# Designing an antibody against an MmcQ/YjbR family protein

The target is an MmcQ/YjbR family DNA-binding protein from Opitutaceae, possibly a single domain of it.

Target sequence: MAATLTLVRRLALALPEVTERLCHGTPTFYVRKKLMLRMWEDGETLVCKLPMELRDTLIDEAPDVFSTTDHYRDYPTVLINLNAVSPSVLATRITAAWREVAPAKLVAQHPTLST

The site spans helix and loop residues from Pro51 to Phe66 and from Ala84 to Thr92, along with Thr115. The binder is an antibody Fv.

Starting design: VH: QVQLQESGPGLVAPSQSLSITCTVSGFSLTSSVVNWVRQPPGKGLEWLGMIRYDGSTAYNSALKSRLSISKDNSKSQVFLKMNSLHTDDTARYYCARSTDKGMAYWGQGTTVTVSS VL: DIVLTQSPASLSASVGETVTITCRASGNIYNAVAWYQQKQGKSPQLLVYYAFLLADGVPSRFSGSGSGTQYSLKINSLQPDDFGSYYCQHALRYKTFGGGTKLEIK

Predicted complex (target, then binder):
Amino acid sequence: MAATLTLVRRLALALPEVTERLCHGTPTFYVRKKLMLRMWEDGETLVCKLPMELRDTLIDEAPDVFSTTDHYRDYPTVLINLNAVSPSVLATRITAAWREVAPAKLVAQHPTLST
Amino acid sequence: QVQLQESGPGLVAPSQSLSITCTVSGFSLTSSVVNWVRQPPGKGLEWLGMIRYDGSTAYNSALKSRLSISKDNSKSQVFLKMNSLHTDDTARYYCARSTDKGMAYWGQGTTVTVSS
Amino acid sequence: DIVLTQSPASLSASVGETVTITCRASGNIYNAVAWYQQKQGKSPQLLVYYAFLLADGVPSRFSGSGSGTQYSLKINSLQPDDFGSYYCQHALRYKTFGGGTKLEIK
């Protein structure tokens, strides 16, 4: 089953202190003012924070699901194709983006979300 | 549906080269990663290398100088070649398809014995 | 290269017990960990990917956990069909396997 913006919102906004606002006209998700996720204008591509090492592995394994562009090459982000990603993998990636971006004290307060 | 089948020589002499063919069905080699893994008798699994959808490869660093992986997309075949065989290369050789969900699909493997 | 150290190397347990197998990485692998079961004479079967997601058809008595460099596979209510070998594997850049754990049912 393909993922949607509705699923992205449900997963992201369930995480502690995550908020949504528009950034240049697209839905963008923050934890304590730090960007963790951004929708592209196509409504089908999600920009998601993660370590570059994991990005390269995910792209190698599933290029239909994960990609990057020259613009994002030097940023710790991956592009997720919402039409191809499974809901469980999407949930895992969104929670990991929160962990990557959130302050260490906030992450420590929610140990069940750190796995 | 998704299937992989290895075909190899069975018995090979030391110092010779090993060639194994993995024939796949139910998926396209232009959108998948195929891995080679071996298991010596009574021992653990050892990853040998992979070939990606675009033909690029990666190899186990300890074996890299002796390994070559290639494919023929139109024949749905992946090839493993290993040079300068040793008796320690005796093992069951597997091909396996991986995705972002791990190596979920394995062939049944083919045994290669390196002996005089 | 990241080295995986799997423990214990062998384990005996009774039906109905809970067992835990661990996998330690020499560096952070960002939950890019899979676990495999191999029954005697058969090909490996994927149990867990991305440290804690169950592969299709795997019973919920199997679970994975961990983060950073420390990962575990847990089997609740051990069944006779669960004996065999278990391998962890990381997928970060290369696909290194742990040394394996042989699980024998008492």

All structures and binding outcomes here come from prediction, not measurement. Each mutant is compared with the reference, the best design so far. Binder residues are marked VH or VL and numbered sequentially along each chain; unmarked residues are the target's.

## VL K95D

Q: VL Lys95, in CDR-L3, forms a salt bridge with target Glu61. What happens if it becomes aspartate?

A: The mutant ranks far worse and cannot be placed confidently on the target. Reversing the charge probably turns attraction into repulsion.

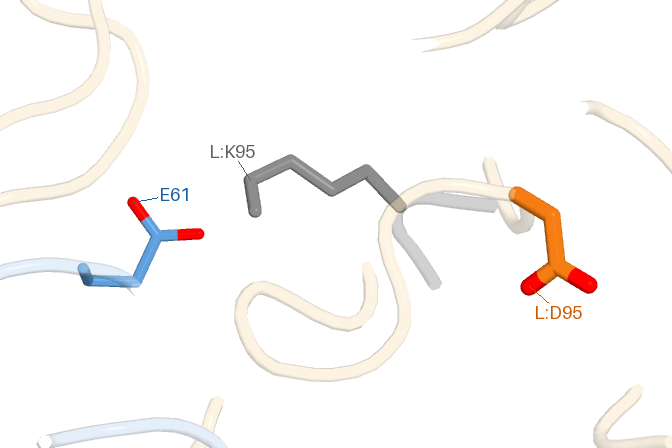
VL K95D overlaid on the reference pose near Glu61, with the old side chain gray, the new one orange and target residues blue. The close-ups each come from a single predicted structure, whose polar contacts are dashed; the text counts only contacts that most of the models share.

## VH V33D

Q: VH Val33, in CDR-H1, only grazes target Asp60 and Glu61. How does aspartate fare here?

A: It is predicted to impair binding severely. No reliable pose emerges, plausibly because a new negative charge faces two acidic side chains.

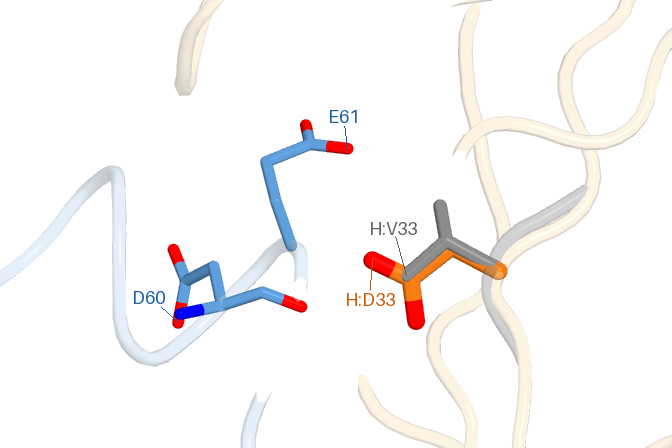
VH V33D overlaid on the reference pose beside Asp60 and Glu61.

## VL Y50W

Q: VL Tyr50, in CDR-L2, makes no consistent contact with the target. What does tryptophan do?

A: This mutant ranks worse, and its placement is uncertain. The larger ring may not fit, though the contacts offer no explanation.

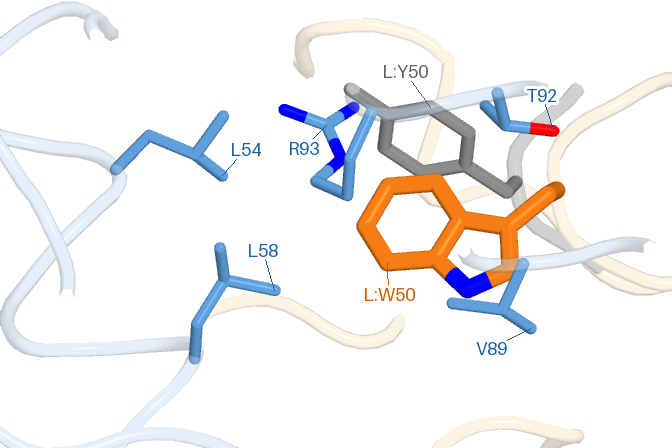
VL Y50W with target Leu54, Leu58, Val89, Thr92 and Arg93.

## VL K95F

Q: What if phenylalanine replaces VL Lys95, the salt-bridge partner of Glu61?

A: The substitution is predicted to impair binding greatly, leaving no dependable pose. Since a neutral ring also fares badly, losing the positive charge seems costly in itself.

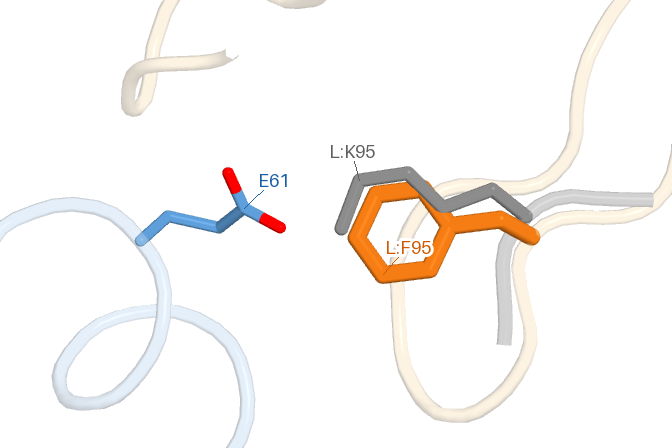
VL K95F overlaid on the reference pose near Glu61.

## VH D100E

Q: VH Asp100, in CDR-H3, rests against target Ala62 and Phe66. What comes of lengthening it to glutamate?

A: The mutant ranks better and becomes the reference. VH Glu100 packs against Val65 and Val89 and hydrogen-bonds to both the backbone and side chain of Ser86, which the extra methylene probably brings within reach. Elsewhere, VL Tyr30 gains a hydrogen bond to Glu53, while VH Val33 and VH Ser98 settle against Asp60 and Glu61, respectively.

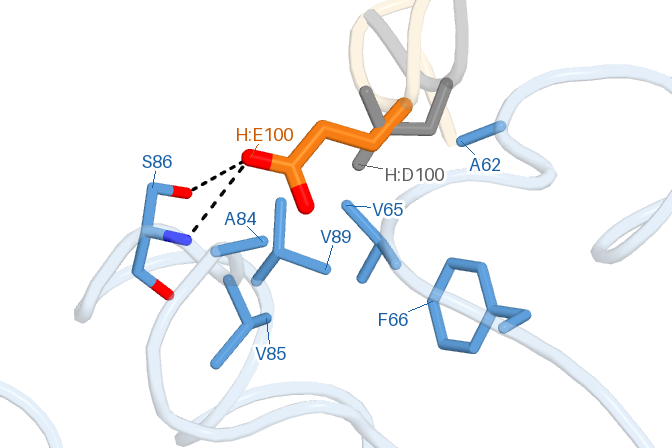
VH D100E with Ala62, Val65, Phe66, Ser86 and Val89.

## VL A32M

Q: VL Ala32, in CDR-L1, lightly brushes target Leu54 and Thr57. How does methionine compare?

A: It is predicted to improve binding and is carried forward. VL Met32 lies against Leu54, Thr57 and Leu58, suggesting that its flexible, nonpolar chain fills space alanine leaves empty. Packing also grows around Val85, Ser88 and Glu61, although VH Ser98 loses its hydrogen bond to Glu61.

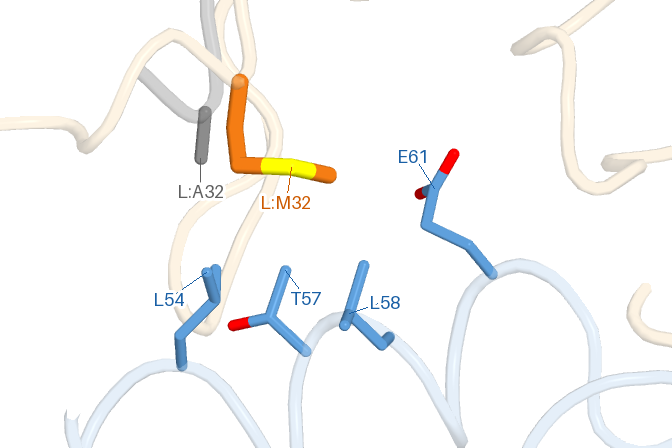
VL A32M with Leu54, Thr57, Leu58 and Glu61.

## VH E100V

Q: VH Glu100 hydrogen-bonds to Ser86 and contacts Val65, Val85 and Val89. What happens with valine in its place?

A: The result ranks far worse, with no trustworthy pose. Valine might seem suited to these nonpolar neighbours, but it is short and its side chain cannot hydrogen-bond, which likely costs the grip on Ser86.

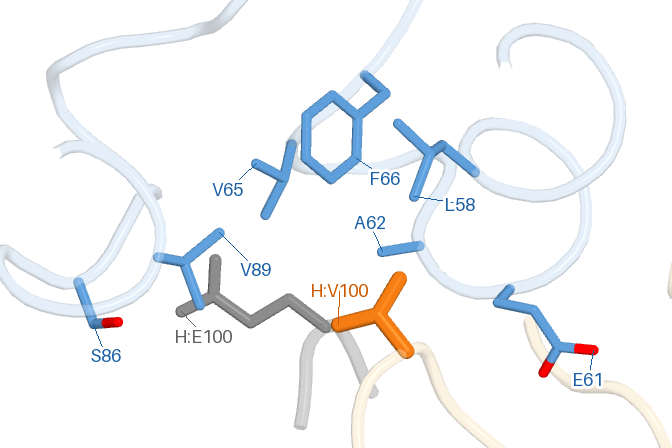
VH E100V with Ala62, Val65, Phe66, Ser86 and Val89.

## VL L53F

Q: VL Leu53, in CDR-L2, leans on target Ser88. What is the effect of phenylalanine?

A: This substitution is predicted to impair binding sharply. The ring moves to Thr92 and VL Tyr49 gains a hydrogen bond to Ser88, but other binder residues lose packing with Thr57, Pro63 and Val85. A rigid ring may nudge the whole Fv out of position.

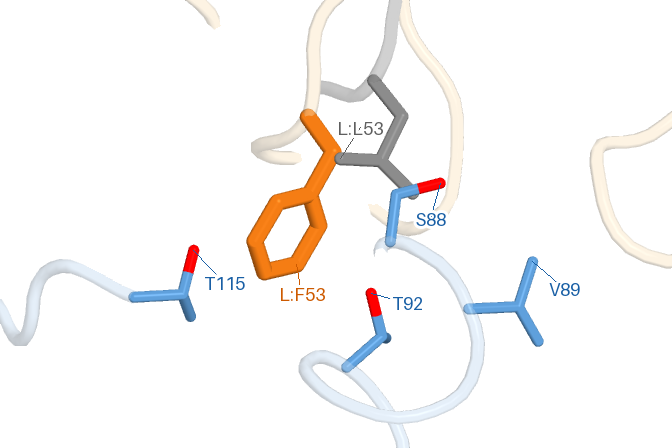
VL L53F with Ser88, Val89, Thr92 and Thr115.

## VL K95R

Q: VL Lys95 pairs with Glu61. How does arginine perform there?

A: The mutant ranks about the same, so lysine stays. The salt bridge survives, with some packing lost elsewhere at Val85 and Glu61. Across the variants tried, positive charge appears to be what this position needs.

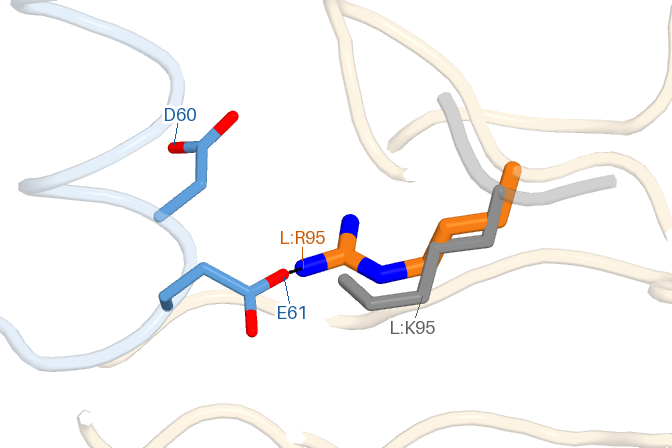
VL K95R beside Asp60 and Glu61.

## VH T99V

Q: VH Thr99, in CDR-H3, is in marginal contact with Glu61 and Ala62. What follows from a change to the similarly shaped valine?

A: The mutant ranks far worse. Valine still skims Glu61, but VH Glu100 loses Val65 and Val85, and VL Met32 loses Thr57. The position's own contacts do not explain so large a drop; perhaps the threonine hydroxyl supports the loop's shape.

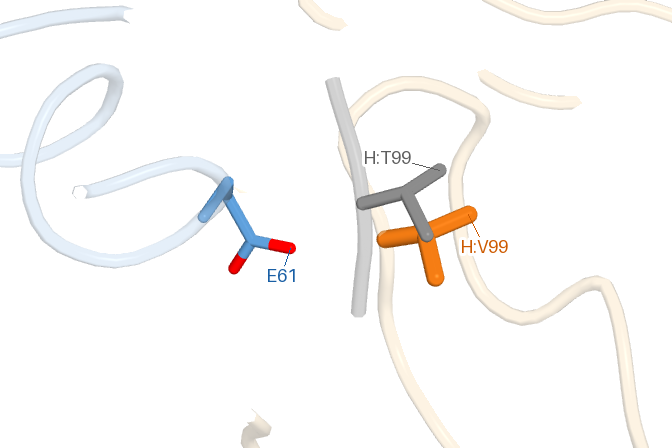
VH T99V near Glu61.

## VL L92F

Q: VL Leu92, in CDR-L3, sits against Leu54 and Thr57. How does phenylalanine do here?

A: It ranks better, giving a new reference. The ring covers Glu53 and Leu54, while neighbouring VL Ala91 loses its packing with Glu61. A broad, flat side chain may fit this helix surface more closely.

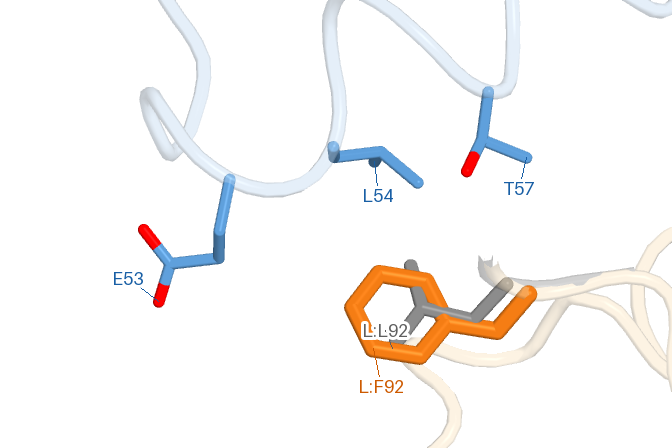
VL L92F with Glu53, Leu54 and Thr57.

## VL Y30F

Q: VL Tyr30, in CDR-L1, contacts Pro51, Glu53 and Leu54 and hydrogen-bonds to Glu53. What does removing its hydroxyl do?

A: Predicted binding is essentially unchanged, and tyrosine is retained. Phenylalanine keeps the packing without the hydrogen bond, so the ring probably supplies most of the benefit.

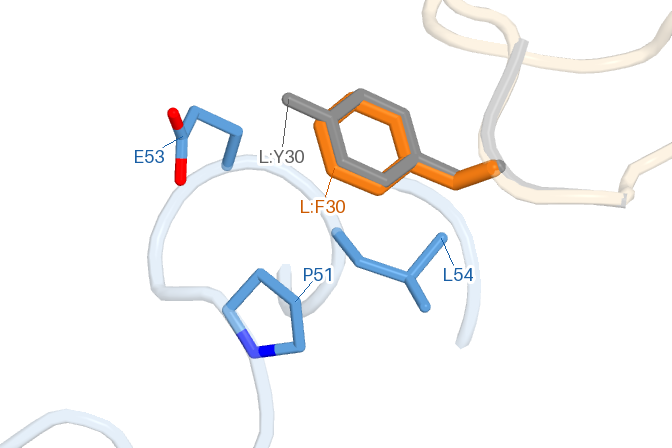
VL Y30F with Pro51, Glu53 and Leu54.

## VH V33T

Q: VH Val33 now packs against Asp60. What happens when it becomes threonine?

A: The substitution is predicted to improve binding and joins the reference. VH Thr33 hydrogen-bonds to the backbone of Asp60. It seems to suit this acidic spot by keeping valine's shape and adding a donor, without aspartate's negative charge.

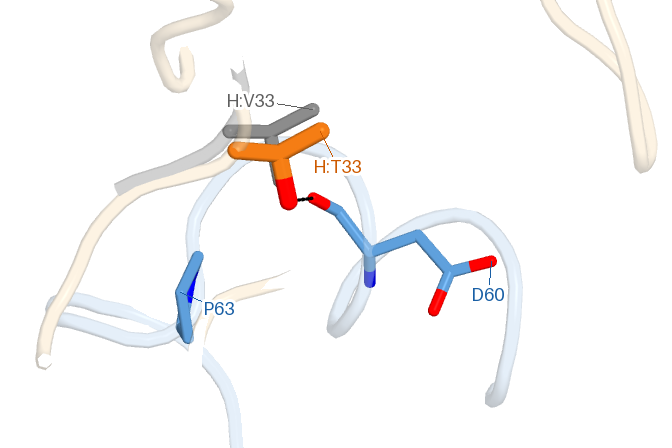
VH V33T with Asp60 and Pro63.

## VL Y49V

Q: VL Tyr49, a framework residue, just reaches Ser88 and Val89. How does the smaller valine fare?

A: The two designs rank about level, and the reference stands. Valine makes no lasting target contact; VH Lys101 picks up Val89, and VL Tyr30 loses its hydrogen bond to Glu53. The ring at VL position 49 apparently contributes little.

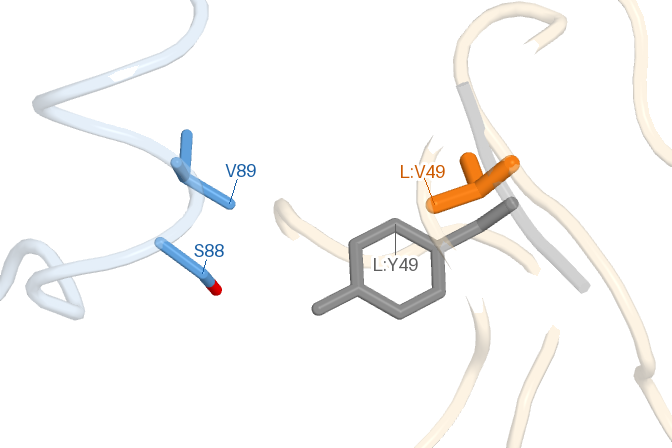
VL Y49V near Ser88 and Val89.

## VL L53R

Q: VL Leu53 rests on Ser88. What does arginine make of this position?

A: Predicted binding hardly moves, so leucine remains. Arginine keeps that packing and hydrogen-bonds to Thr92 and the Ser88 backbone, while VH Lys101 gains contact with Val89. The new bonds may merely replace bonds to water. Unlike phenylalanine, this large side chain is flexible, which could be why it is tolerated.

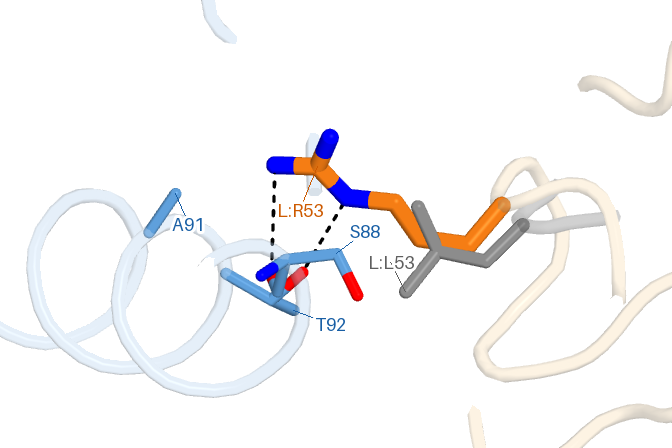
VL L53R with Ser88, Ala91 and Thr92.

## VL F92Y

Q: VL Phe92 covers Glu53 and Leu54. What comes of adding a hydroxyl to make tyrosine?

A: The mutant ranks much as the reference does and is not adopted. Tyrosine contacts Glu53 but no longer Leu54, and VL Tyr30 loses its hydrogen bond to Glu53. Either aromatic ring seems to serve.

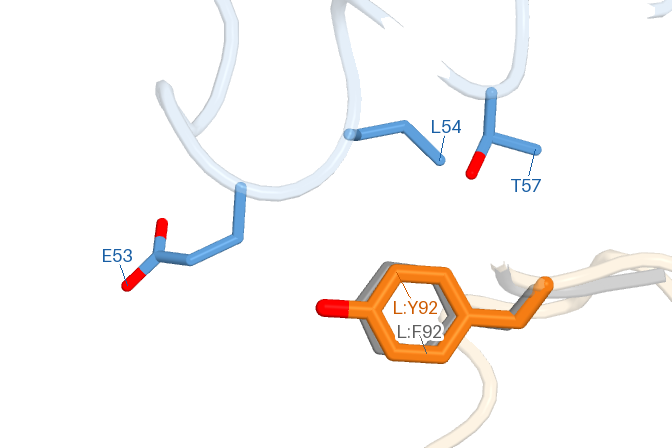
VL F92Y with Glu53, Leu54 and Thr57.

## VH E100P

Q: VH Glu100 lies against Val65 and Val89 and hydrogen-bonds to Ser86. What is the effect of proline?

A: It is predicted to impair binding. Proline packs only against Ala62. Like aspartate and valine, it probably lacks the combination of length and polarity needed to engage Ser86.

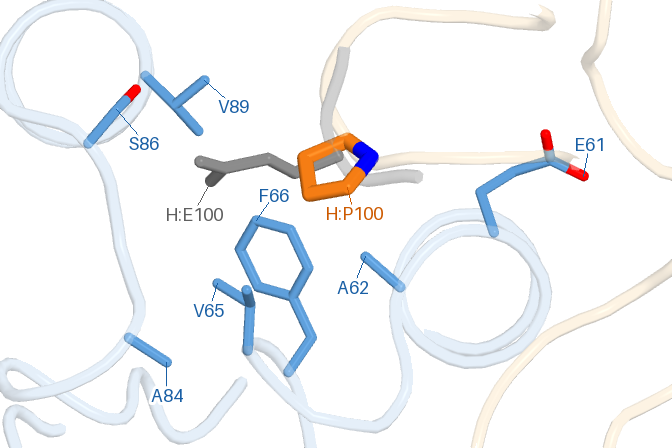
VH E100P with Ala62, Val65, Ser86 and Val89.

## The resulting design

The best design combines VH V33T/D100E with VL A32M/L92F. It ranks far better than the start, and its interface is predicted with confidence.

Final design: VH: QVQLQESGPGLVAPSQSLSITCTVSGFSLTSSTVNWVRQPPGKGLEWLGMIRYDGSTAYNSALKSRLSISKDNSKSQVFLKMNSLHTDDTARYYCARSTEKGMAYWGQGTTVTVSS VL: DIVLTQSPASLSASVGETVTITCRASGNIYNMVAWYQQKQGKSPQLLVYYAFLLADGVPSRFSGSGSGTQYSLKINSLQPDDFGSYYCQHAFRYKTFGGGTKLEIK

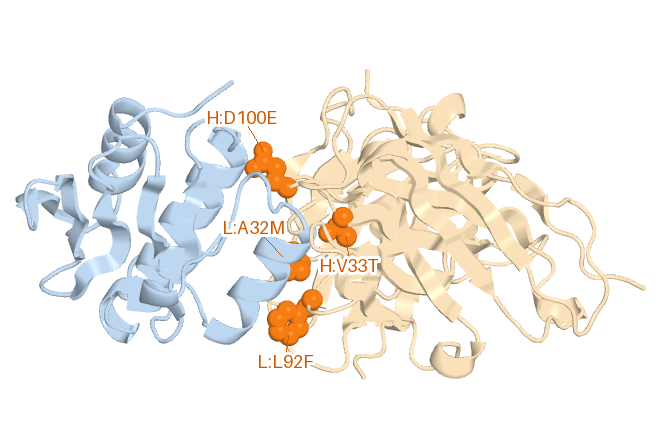
The whole final complex, with the target pale blue, the binder pale orange and side chains that differ from the start as orange spheres.

## What this target wants

At the acidic Asp60 and Glu61, the predictions favor positive charges and hydrogen-bond donors: lysine or arginine at VL 95 and threonine at VH 33. VH Arg52 and VH Ser98 also engage this pair, though neither is varied. Toward Ser86, they favor glutamate at VH 100, long enough to hydrogen-bond while packing against Val65 and Val89.

On the surface from Pro51 to Leu58, the predictions favor nonpolar packing, with methionine at VL 32 and aromatic rings at VL 30 and VL 92. Hydroxyls on those rings make little difference. Near Ser88, either leucine or arginine suits VL 53, and either tyrosine or valine suits VL 49.

The predictions disfavor aspartate facing the acidic pair, loss of the positive charge at VL 95, short side chains at VH 100, tryptophan at VL 50 and phenylalanine at VL 53. They also favor keeping VH Thr99, even though it has little direct contact with the target.